# Side-chain swaps in a minibinder against a Flavobacteriaceae N-acetyltransferase

The target is an N-acetyltransferase from Flavobacteriaceae.

Target sequence: MKVSVEKNLERRRYETEVNGYTAFIEYIKAKNAIYLTHTEVPVQLEGHGVGTAMVKEVLNRLKEEGDKVAPLCPFVAAFIKKNREWVPMVADGYNVG

Starting binder sequence: GPAARFFTDGQQAVLRSAIERFRPGAPSRAAVRREVREFLRDQEIEGFEPDYVNAFVDDELDQ

This is the structural model for those sequences.
């Protein structure tokens, strides 16, 4: 599944809208990493792979921009732990196990 | 802890992560405070007033 992700600078989060519902990942930008701190997938979007697709699209965008990620939110950390090709994007000093 | 009121949930996540990173090797509470403040300064992240960071560290270490 693929989703369209928009970066909301004012709310400091990446967003995707599906069927009128919004899922998001909140971030804090640092000098050498993007901290992904909280992920929300509305119950109406659960079970359709929206959260996973959103994480993948955000990570693709960060990779294209040359950024590293600090996966503080459990959802993103679990995604990277299961999808090891993304491990090289994890910022120094962090790991997903 | 009461210092949590000075930080968003996301900022609290950053602080807890930094405390977890520096606590095991620190010889003192003051060392944890200093390492966390220096880390945040080096990361150039806004919104982390030093006195509030110190209070948050104290609250977490008291748990």
């Amino acid at each position: 599944m693929k989703v369209s992700v928009e970066k909301n600078l004012e709310r400091r989060r990446y967003e995707t809208e599906v069927n009128g519902y919004t899922a998001f990942i909140e971030y804090i930008k640092a000098k050498n990493a993007i901290y992904l701190t909280h992920t929300e997938v509305p119950v109406q979007l659960e079970g359709h792979g929206v959260g996973t697709a959103m994480v993948k699209e955000v990570l693709n965008r960060l990779k294209e921009e040359g950024d590293k990620v600090a996966p503080l939110c459990p959802f993103v950390a679990a995604f990277i732990k299961k999808n090891r090709e993304w491990v090289p994007m994890v910022a120094d000093g962090y790991n997903v196990g | 802890g009461p210092a949590a009121r000075f930080f968003t949930d996301g900022q609290q996540a950053v602080l807890r992560s930094a405390i977890e990173r520096f606590r095991p090797g620190a010889p003192s509470r003051a060392a944890v405070r200093r390492e966390v403040r220096e880390f945040l300064r080096d990361q150039e992240i806004e919104g982390f007033e030093p006195d509030y960071v110190n209070a948050f560290v104290d609250d977490e270490l008291d748990q």

Every structure and binding outcome here is a computed prediction, and nothing has been measured.

(1) The binder swap p.Phe39Trp is predicted to diminish binding relative to the starting design. Phe39, in helix 3, only grazes target Tyr35 and Tyr94, whereas the larger indole settles against Tyr35. Binder Ser17 gains a hydrogen bond to target Tyr94, but binder Gln43 loses its contact with target Ala30. The extra bulk may shift the end of helix 3 enough to outweigh the gains. The starting design remains the running best.

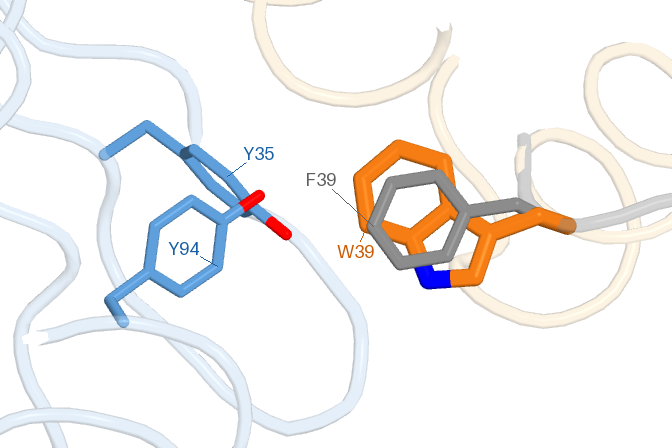
The p.Phe39Trp swap beside target Tyr35 and Tyr94, with the old side chain in gray, the new one in orange and target residues in blue. Only one of the repeated predictions is pictured each time, with dashes for its possible hydrogen bonds; the text goes by what most predictions agree on, which may be fewer bonds.

(2) In helix 2 of the binder, p.Arg21Met is predicted to boost binding. Arginine makes only glancing contact with target Asp92 and Gly93, with no salt bridge to the aspartate. Methionine lies against target Gly93 and Tyr94, and binder Ser17 now both touches and hydrogen-bonds to that tyrosine. A flexible, nonpolar side chain probably suits the exposed backbone and aromatic ring of this loop better than a charged one. This variant becomes the running best.

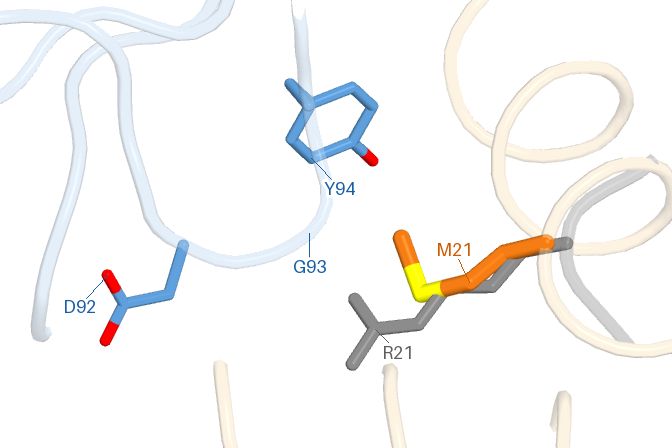
The p.Arg21Met swap with target Asp92, Gly93 and Tyr94.

(3) Together, p.Gly10Asn + p.Ile45Phe are predicted to destabilize the complex markedly. In binder helix 2, Gly10 hardly reaches the target, while Asn10 hydrogen-bonds to target Glu26 and Thr37. In the loop after helix 3, Phe45 contacts target Ile28 as well as Ala30 and Tyr35. However, binder Val14 and Gln43 both lose their interactions with target Tyr35, and Gln43 also leaves target Ala30. The larger residues seem to make new contacts at the expense of established ones, though neither swap can be blamed separately. Both are dropped.

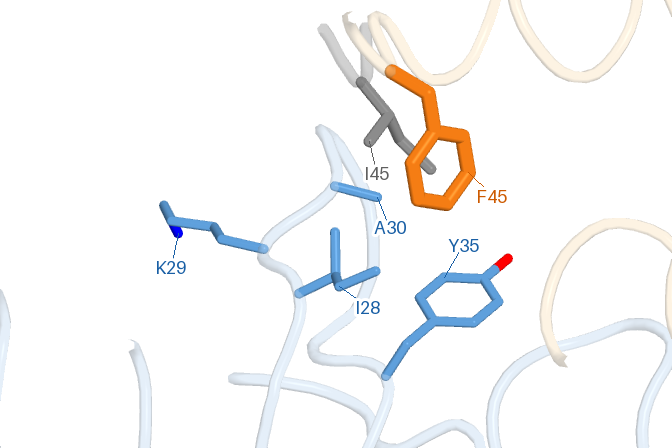
The p.Ile45Phe swap with target Ile28, Lys29, Ala30 and Tyr35.

(4) The variant p.Gln11Ala + p.Glu44Tyr is predicted to diminish binding sharply. In the running best, Gln11 of helix 2 brushes target Ile28, and the binder's loop residue Glu44 lies along target Lys31 and forms a salt bridge with it. The variant cannot be placed reliably on the target, so its contacts are unknown. Loss of the charge pair is a plausible cause, but the accompanying alanine prevents a firm assignment. Neither swap is kept.

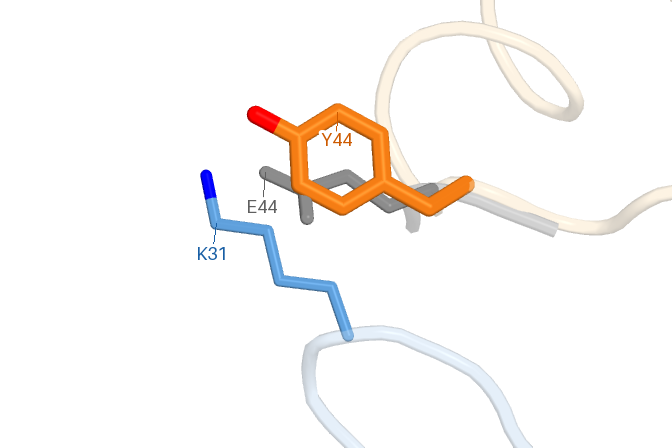
The p.Glu44Tyr swap with target Lys31.

(5) With p.Leu15Ile + p.Glu49Asp, the prediction is a more stable complex. Binder position 15 is in helix 2 and position 49 is in a loop, and neither has a lasting contact with the target before or after. The contacts therefore do not explain the gain, although an effect on the binder's own shape is possible. Both swaps join Met21 in the running best.

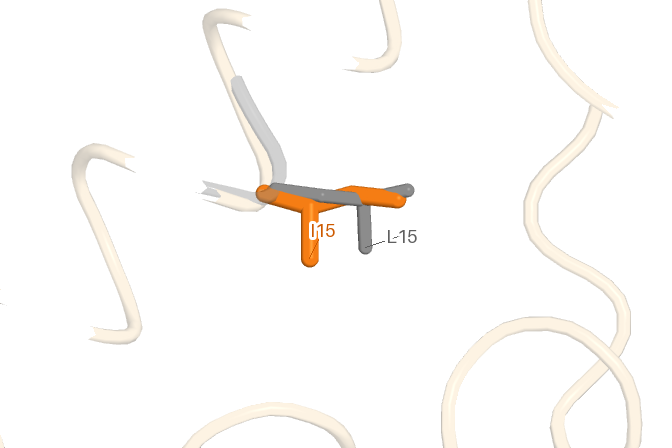
The p.Leu15Ile swap, with no target residue near enough to draw.

(6) Combining p.Met21His + p.Gln43Asp is predicted to diminish binding greatly. Histidine gives up methionine's contacts with target Gly93 and Tyr94, and binder Ser17 also detaches from Tyr94. In helix 3, Asp43 keeps the backbone hydrogen bond with target Lys31 and the bond to Tyr35, and adds one to Asn32, but the shorter residue no longer rests on target Ala30. Binder Ile45 moves from target Ile28 to Tyr35. Lost nonpolar contact at either site could account for the result, and the running best stands.

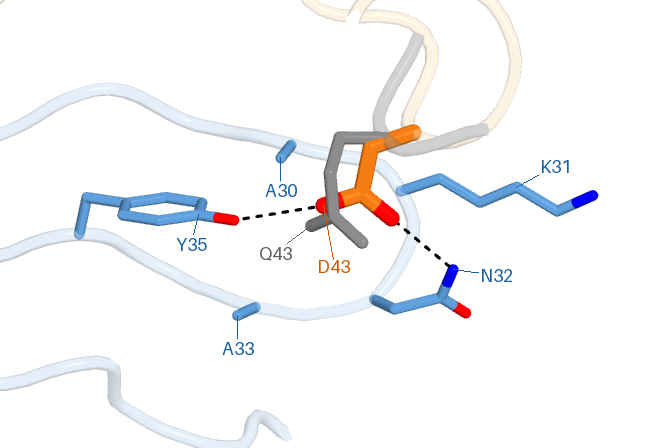
The p.Gln43Asp swap with target Ala30, Lys31, Asn32, Ala33 and Tyr35.

(7) The swaps p.Gly10Ala + p.Phe39Gln + p.Asp42Glu + p.Glu44Asn are predicted to destabilize the complex severely. Binder Ala10 fits against target Ile28 and Thr37, while position 42 stays at the fringe of target Lys31. Gln39 largely loses the contact that phenylalanine now makes with target Tyr94, and neutral Asn44 lets go of target Lys31, salt bridge included. Binder Val14 also leaves target Leu72, and binder Gln43 loses its bond to target Tyr35. Removing the ring and the charge probably costs more than the new methyl group returns. Nothing is carried forward.

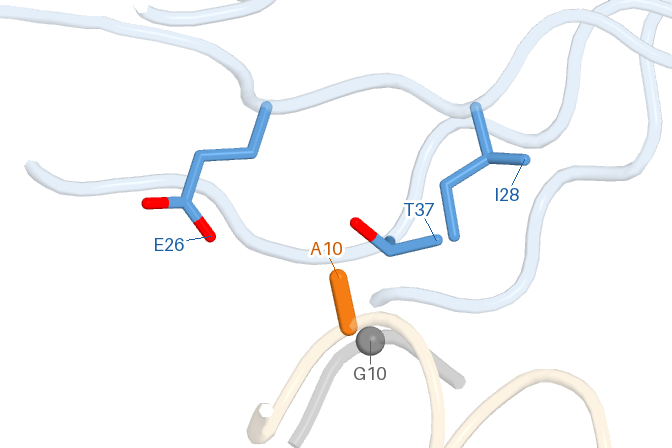
The p.Gly10Ala swap with target Glu26, Ile28 and Thr37.

(8) For p.Phe39Met + p.Ile45Trp, predicted binding is much diminished. Beforehand, binder Phe39 leans on target Tyr94, and binder Ile45 covers target Ile28 and Ala30. Afterwards, no dependable arrangement of the two chains emerges. Tryptophan may be too large for the isoleucine site, which would agree with the phenylalanine there in variant 3, but both came with another swap. The running best is unchanged.

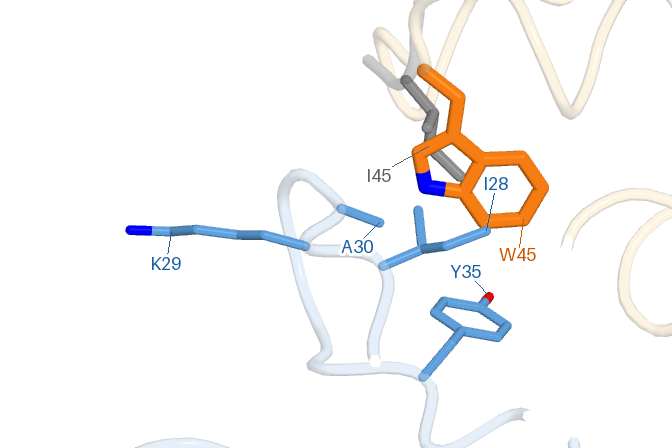
The p.Ile45Trp swap with target Ile28, Lys29, Ala30 and Tyr35.

(9) On its own, p.Ser17Tyr in binder helix 2 is predicted to destabilize the complex strongly. Serine sits against target Leu72 and Tyr94 and hydrogen-bonds to the latter. Tyrosine touches both, reaches target Tyr35, and bonds instead to the backbone of target Gly93. Meanwhile binder Met21, one helical turn away, loses target Gly93 and Tyr94. The ring appears to crowd out a useful neighbor, so a residue can gain contacts while the interface as a whole suffers. Ser17 stays.

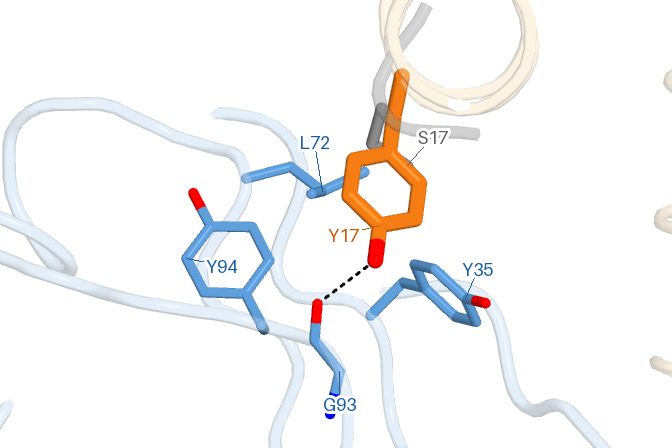
The p.Ser17Tyr swap with target Tyr35, Leu72, Gly93 and Tyr94.

(10) The combination p.Gln11Asp + p.Ala13Pro + p.Phe39Trp + p.Asp42Ser is predicted to diminish binding steeply. Of the original binder residues, only Phe39 makes substantial contact, with target Tyr94; Gln11, Ala13 and Asp42 skim target Ile28, Leu72 and Lys31, respectively. The variant has no trustworthy bound model. Proline lacks the backbone NH used in helical hydrogen bonding and may distort helix 2, and Trp39 is unfavorable alone in variant 1. All four swaps are discarded.

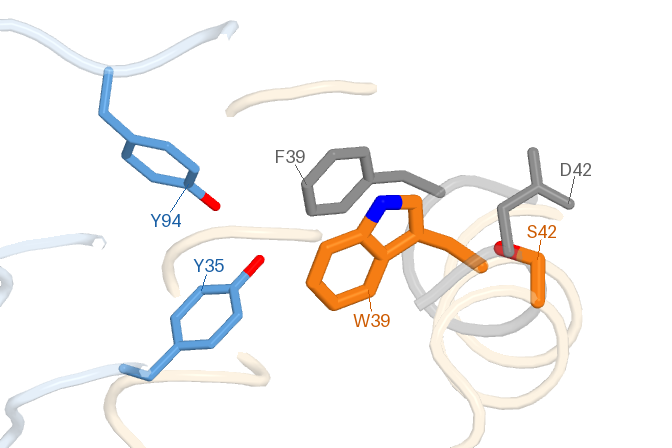
The p.Phe39Trp + p.Asp42Ser swaps with target Tyr35 and Tyr94.

(11) The combination p.Ala13Ile + p.Gln43Glu + p.Tyr52His + p.Asn54Ser is predicted to boost binding. Where alanine scarcely meets target Leu72, Ile13 rests against both it and target Thr37, although binder Val14 loses Leu72. Glu43 preserves glutamine's interactions with target Ala30, Lys31 and Tyr35, lies more closely against Tyr35, and adds a hydrogen bond to target Asn32. Binder positions 52 and 54, in helix 4, make no persistent target contact. Better filling at 13 or the added bond at 43 could be responsible. All four swaps enter the running best.

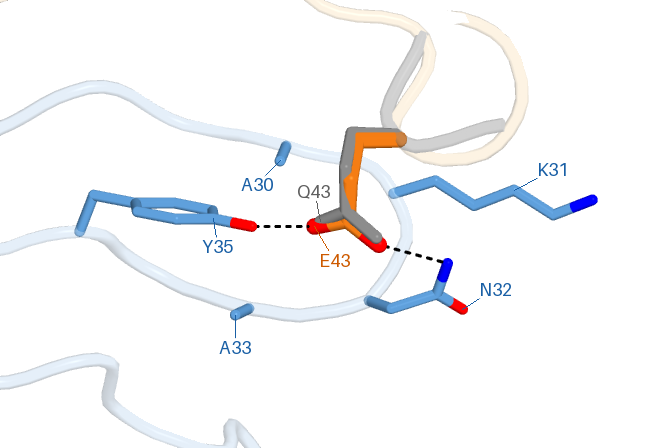
The p.Gln43Glu swap with target Ala30, Lys31, Asn32, Ala33 and Tyr35.

(12) Introducing p.Gln11Phe + p.Ser17Phe into helix 2 is predicted to destabilize the complex substantially. Phe11 makes fuller contact with target Ile28, and binder Glu46 gains a backbone hydrogen bond with target Lys29. Phe17 still touches target Leu72 and Tyr94 but has no hydroxyl for serine's hydrogen bond. Binder Met21 loses target Gly93 and Tyr94, and binder Phe39 loses Tyr94 too. The resemblance to variant 9 points to bulk at 17, without clearing Phe11. The pair is set aside.

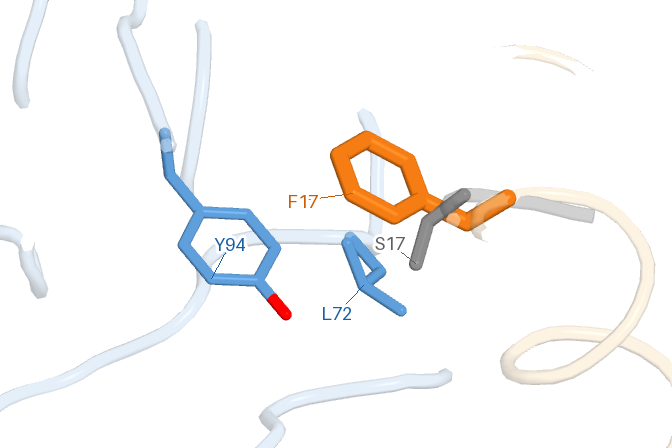
The p.Ser17Phe swap with target Leu72 and Tyr94.

(13) The single swap p.Phe39Leu is predicted to diminish binding. Leucine only just reaches target Tyr94, and binder Ser17 loses both its contact and its hydrogen bond with that residue. Binder Glu43 shifts its bond with target Asn32 to that residue's backbone. Since tryptophan also does worse here, being hydrophobic is evidently not enough, and phenylalanine's size and flat shape may be what fits beside Tyr94. Phe39 is retained.

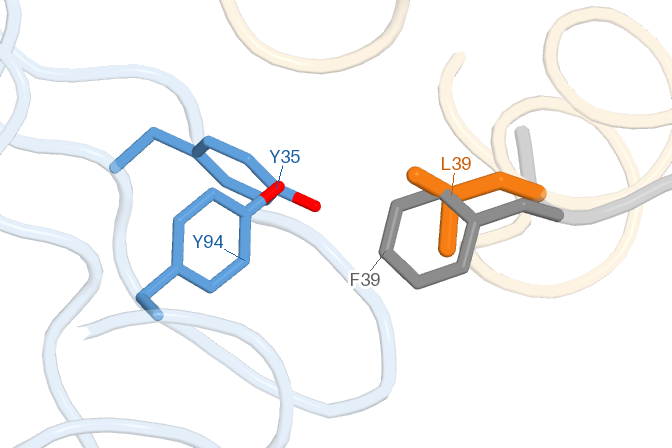
The p.Phe39Leu swap with target Tyr35 and Tyr94.

(14) Restoring the starting residue with p.Glu43Gln leaves predicted binding essentially unchanged. Glutamine keeps the backbone hydrogen bond with target Lys31 and the bond to Tyr35, but loses the bond to Asn32 and the close fit against Ala30 and Tyr35. Binder Gln11 gains contact with target Ile28. The charge at 43 thus seems dispensable, making Ile13 the likeliest source of the gain in variant 11, though it is not separated from the helix 4 swaps. The running best keeps Glu43.

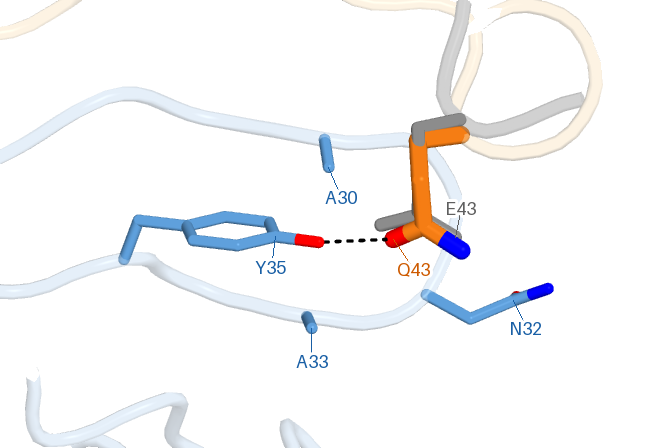
The p.Glu43Gln swap with target Ala30, Asn32, Ala33 and Tyr35.

(15) In helix 2, p.Ile13Leu + p.Met21Phe are predicted to diminish binding by a wide margin. Leu13 holds target Thr37 but loses Leu72, and Phe21 retains only a light touch on target Gly93. Binder Ser17 no longer nestles against target Leu72 and Tyr94, and binder Phe39 also parts from Tyr94. Both swaps preserve nonpolar character, so shape probably matters: isoleucine's branching, methionine's flexibility, or both. Neither is adopted.

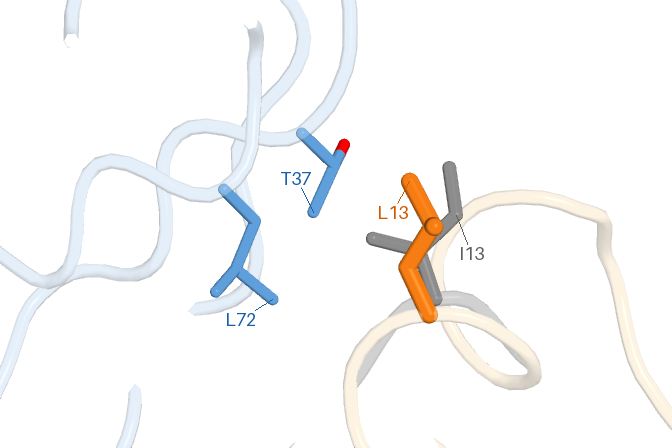
The p.Ile13Leu swap with target Thr37 and Leu72.

(16) With p.Ile13Phe + p.Ser17Trp + p.Asp42Pro + p.Glu43Lys, the complex is predicted to be heavily destabilized. Its geometry is too uncertain to read new contacts. Large rings replace binder residues that fit against target Thr37, Leu72 and Tyr94, proline enters helix 3, and lysine replaces a hydrogen-bond acceptor facing target Asn32 and Tyr35. Any of these could be damaging, and none is kept.

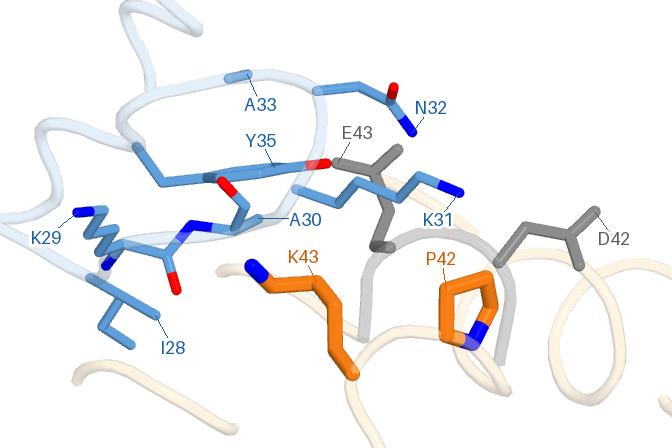
The p.Asp42Pro + p.Glu43Lys swaps, laid onto the earlier design's pose, with target Ile28 through Ala33 and Tyr35.

(17) By itself, p.Ser17Glu is predicted to diminish binding sharply. Glutamate stays against target Leu72 and Tyr94 but loses the hydrogen bond to Tyr94. Binder Met21 leaves target Gly93, binder Phe39 leaves target Tyr94, and binder Glu43 loses its bond to target Asn32. A charge may be costly on this largely nonpolar surface, but greater size is what all the replacements at 17 share, which suggests that room is limited. Serine remains.

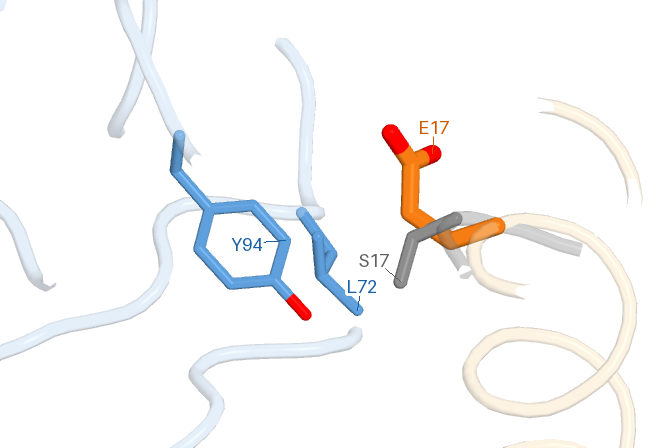
The p.Ser17Glu swap with target Leu72 and Tyr94.

(18) The variant p.Gly10Ala + p.Gln11Glu + p.Ile13Arg + p.Glu44Val is predicted to destabilize the complex greatly. Binder Ala10 again meets target Ile28 and Thr37, and position 11 remains peripheral. Arg13 merely skirts target Thr37, His38 and Leu72, while Val44 touches target Lys31 but cannot form the salt bridge. Binder Val14 regains target Leu72, and binder Phe39 loses target Tyr94. Losing isoleucine's fit and the charge pair plausibly dominates, and the variant is dropped.

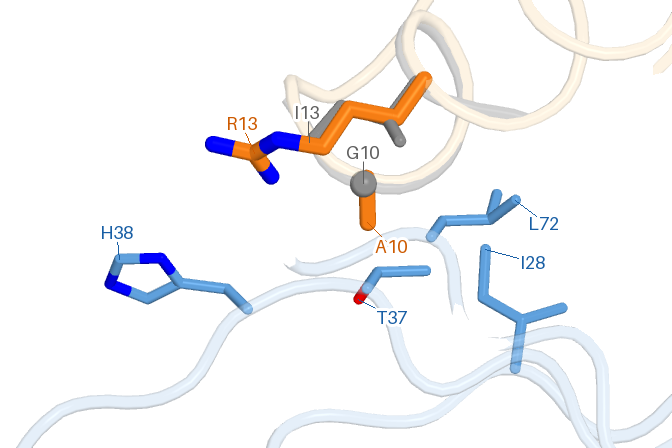
The p.Gly10Ala + p.Ile13Arg swaps with target Ile28, Thr37, His38 and Leu72.

The best design overall is variant 11, which carries p.Ala13Ile + p.Leu15Ile + p.Arg21Met + p.Gln43Glu + p.Glu49Asp + p.Tyr52His + p.Asn54Ser. It is predicted to bind far better than the starting design, and its interface is modelled with confidence.

Final binder sequence: GPAARFFTDGQQIVIRSAIEMFRPGAPSRAAVRREVREFLRDEEIEGFDPDHVSAFVDDELDQ

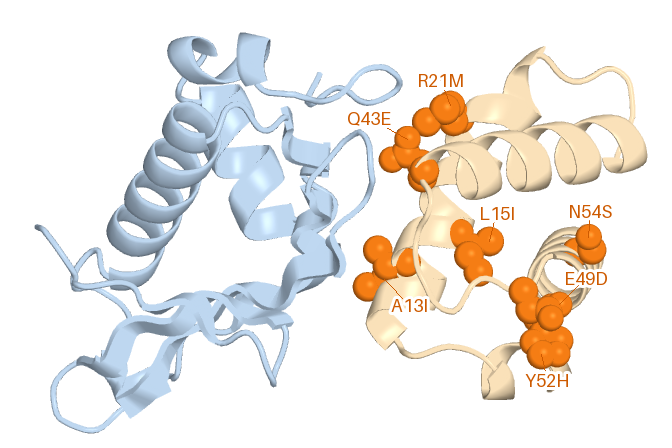
The whole final complex, with the target in pale blue, the binder in pale orange and side chains that differ from the start as orange spheres.

The predictions favor a binder that gathers closely fitted side chains around target Tyr94: a small hydrogen-bonding serine at 17, a flexible nonpolar methionine at 21 and a phenylalanine at 39. Each of these preferences is supported by a single-swap variant. Beside them, branched nonpolar residues appear to suit the surface, with binder Ile13 on target Thr37 and Leu72 and binder Val14 on target Tyr35.

Along the target stretch from Ile28 to Tyr35, the predictions favor glutamate or glutamine at binder position 43, bonded to target Tyr35 and, through the backbone, to Lys31. They also favor an acidic residue at 44 to pair with target Lys31 and an isoleucine at 45 over target Ile28 and Ala30, though the evidence for 13, 44 and 45 comes only from combined swaps.

The clearest things to avoid are larger residues at binder position 17 and tryptophan or leucine at 39. With less certainty, the predictions also disfavor rings at 21 or 45, an uncharged residue at 44 and proline in the contacting helices. New contacts at 10 or 11 appear in no improved variant, so any added contact should be weighed against what it displaces around target Tyr35 and Tyr94.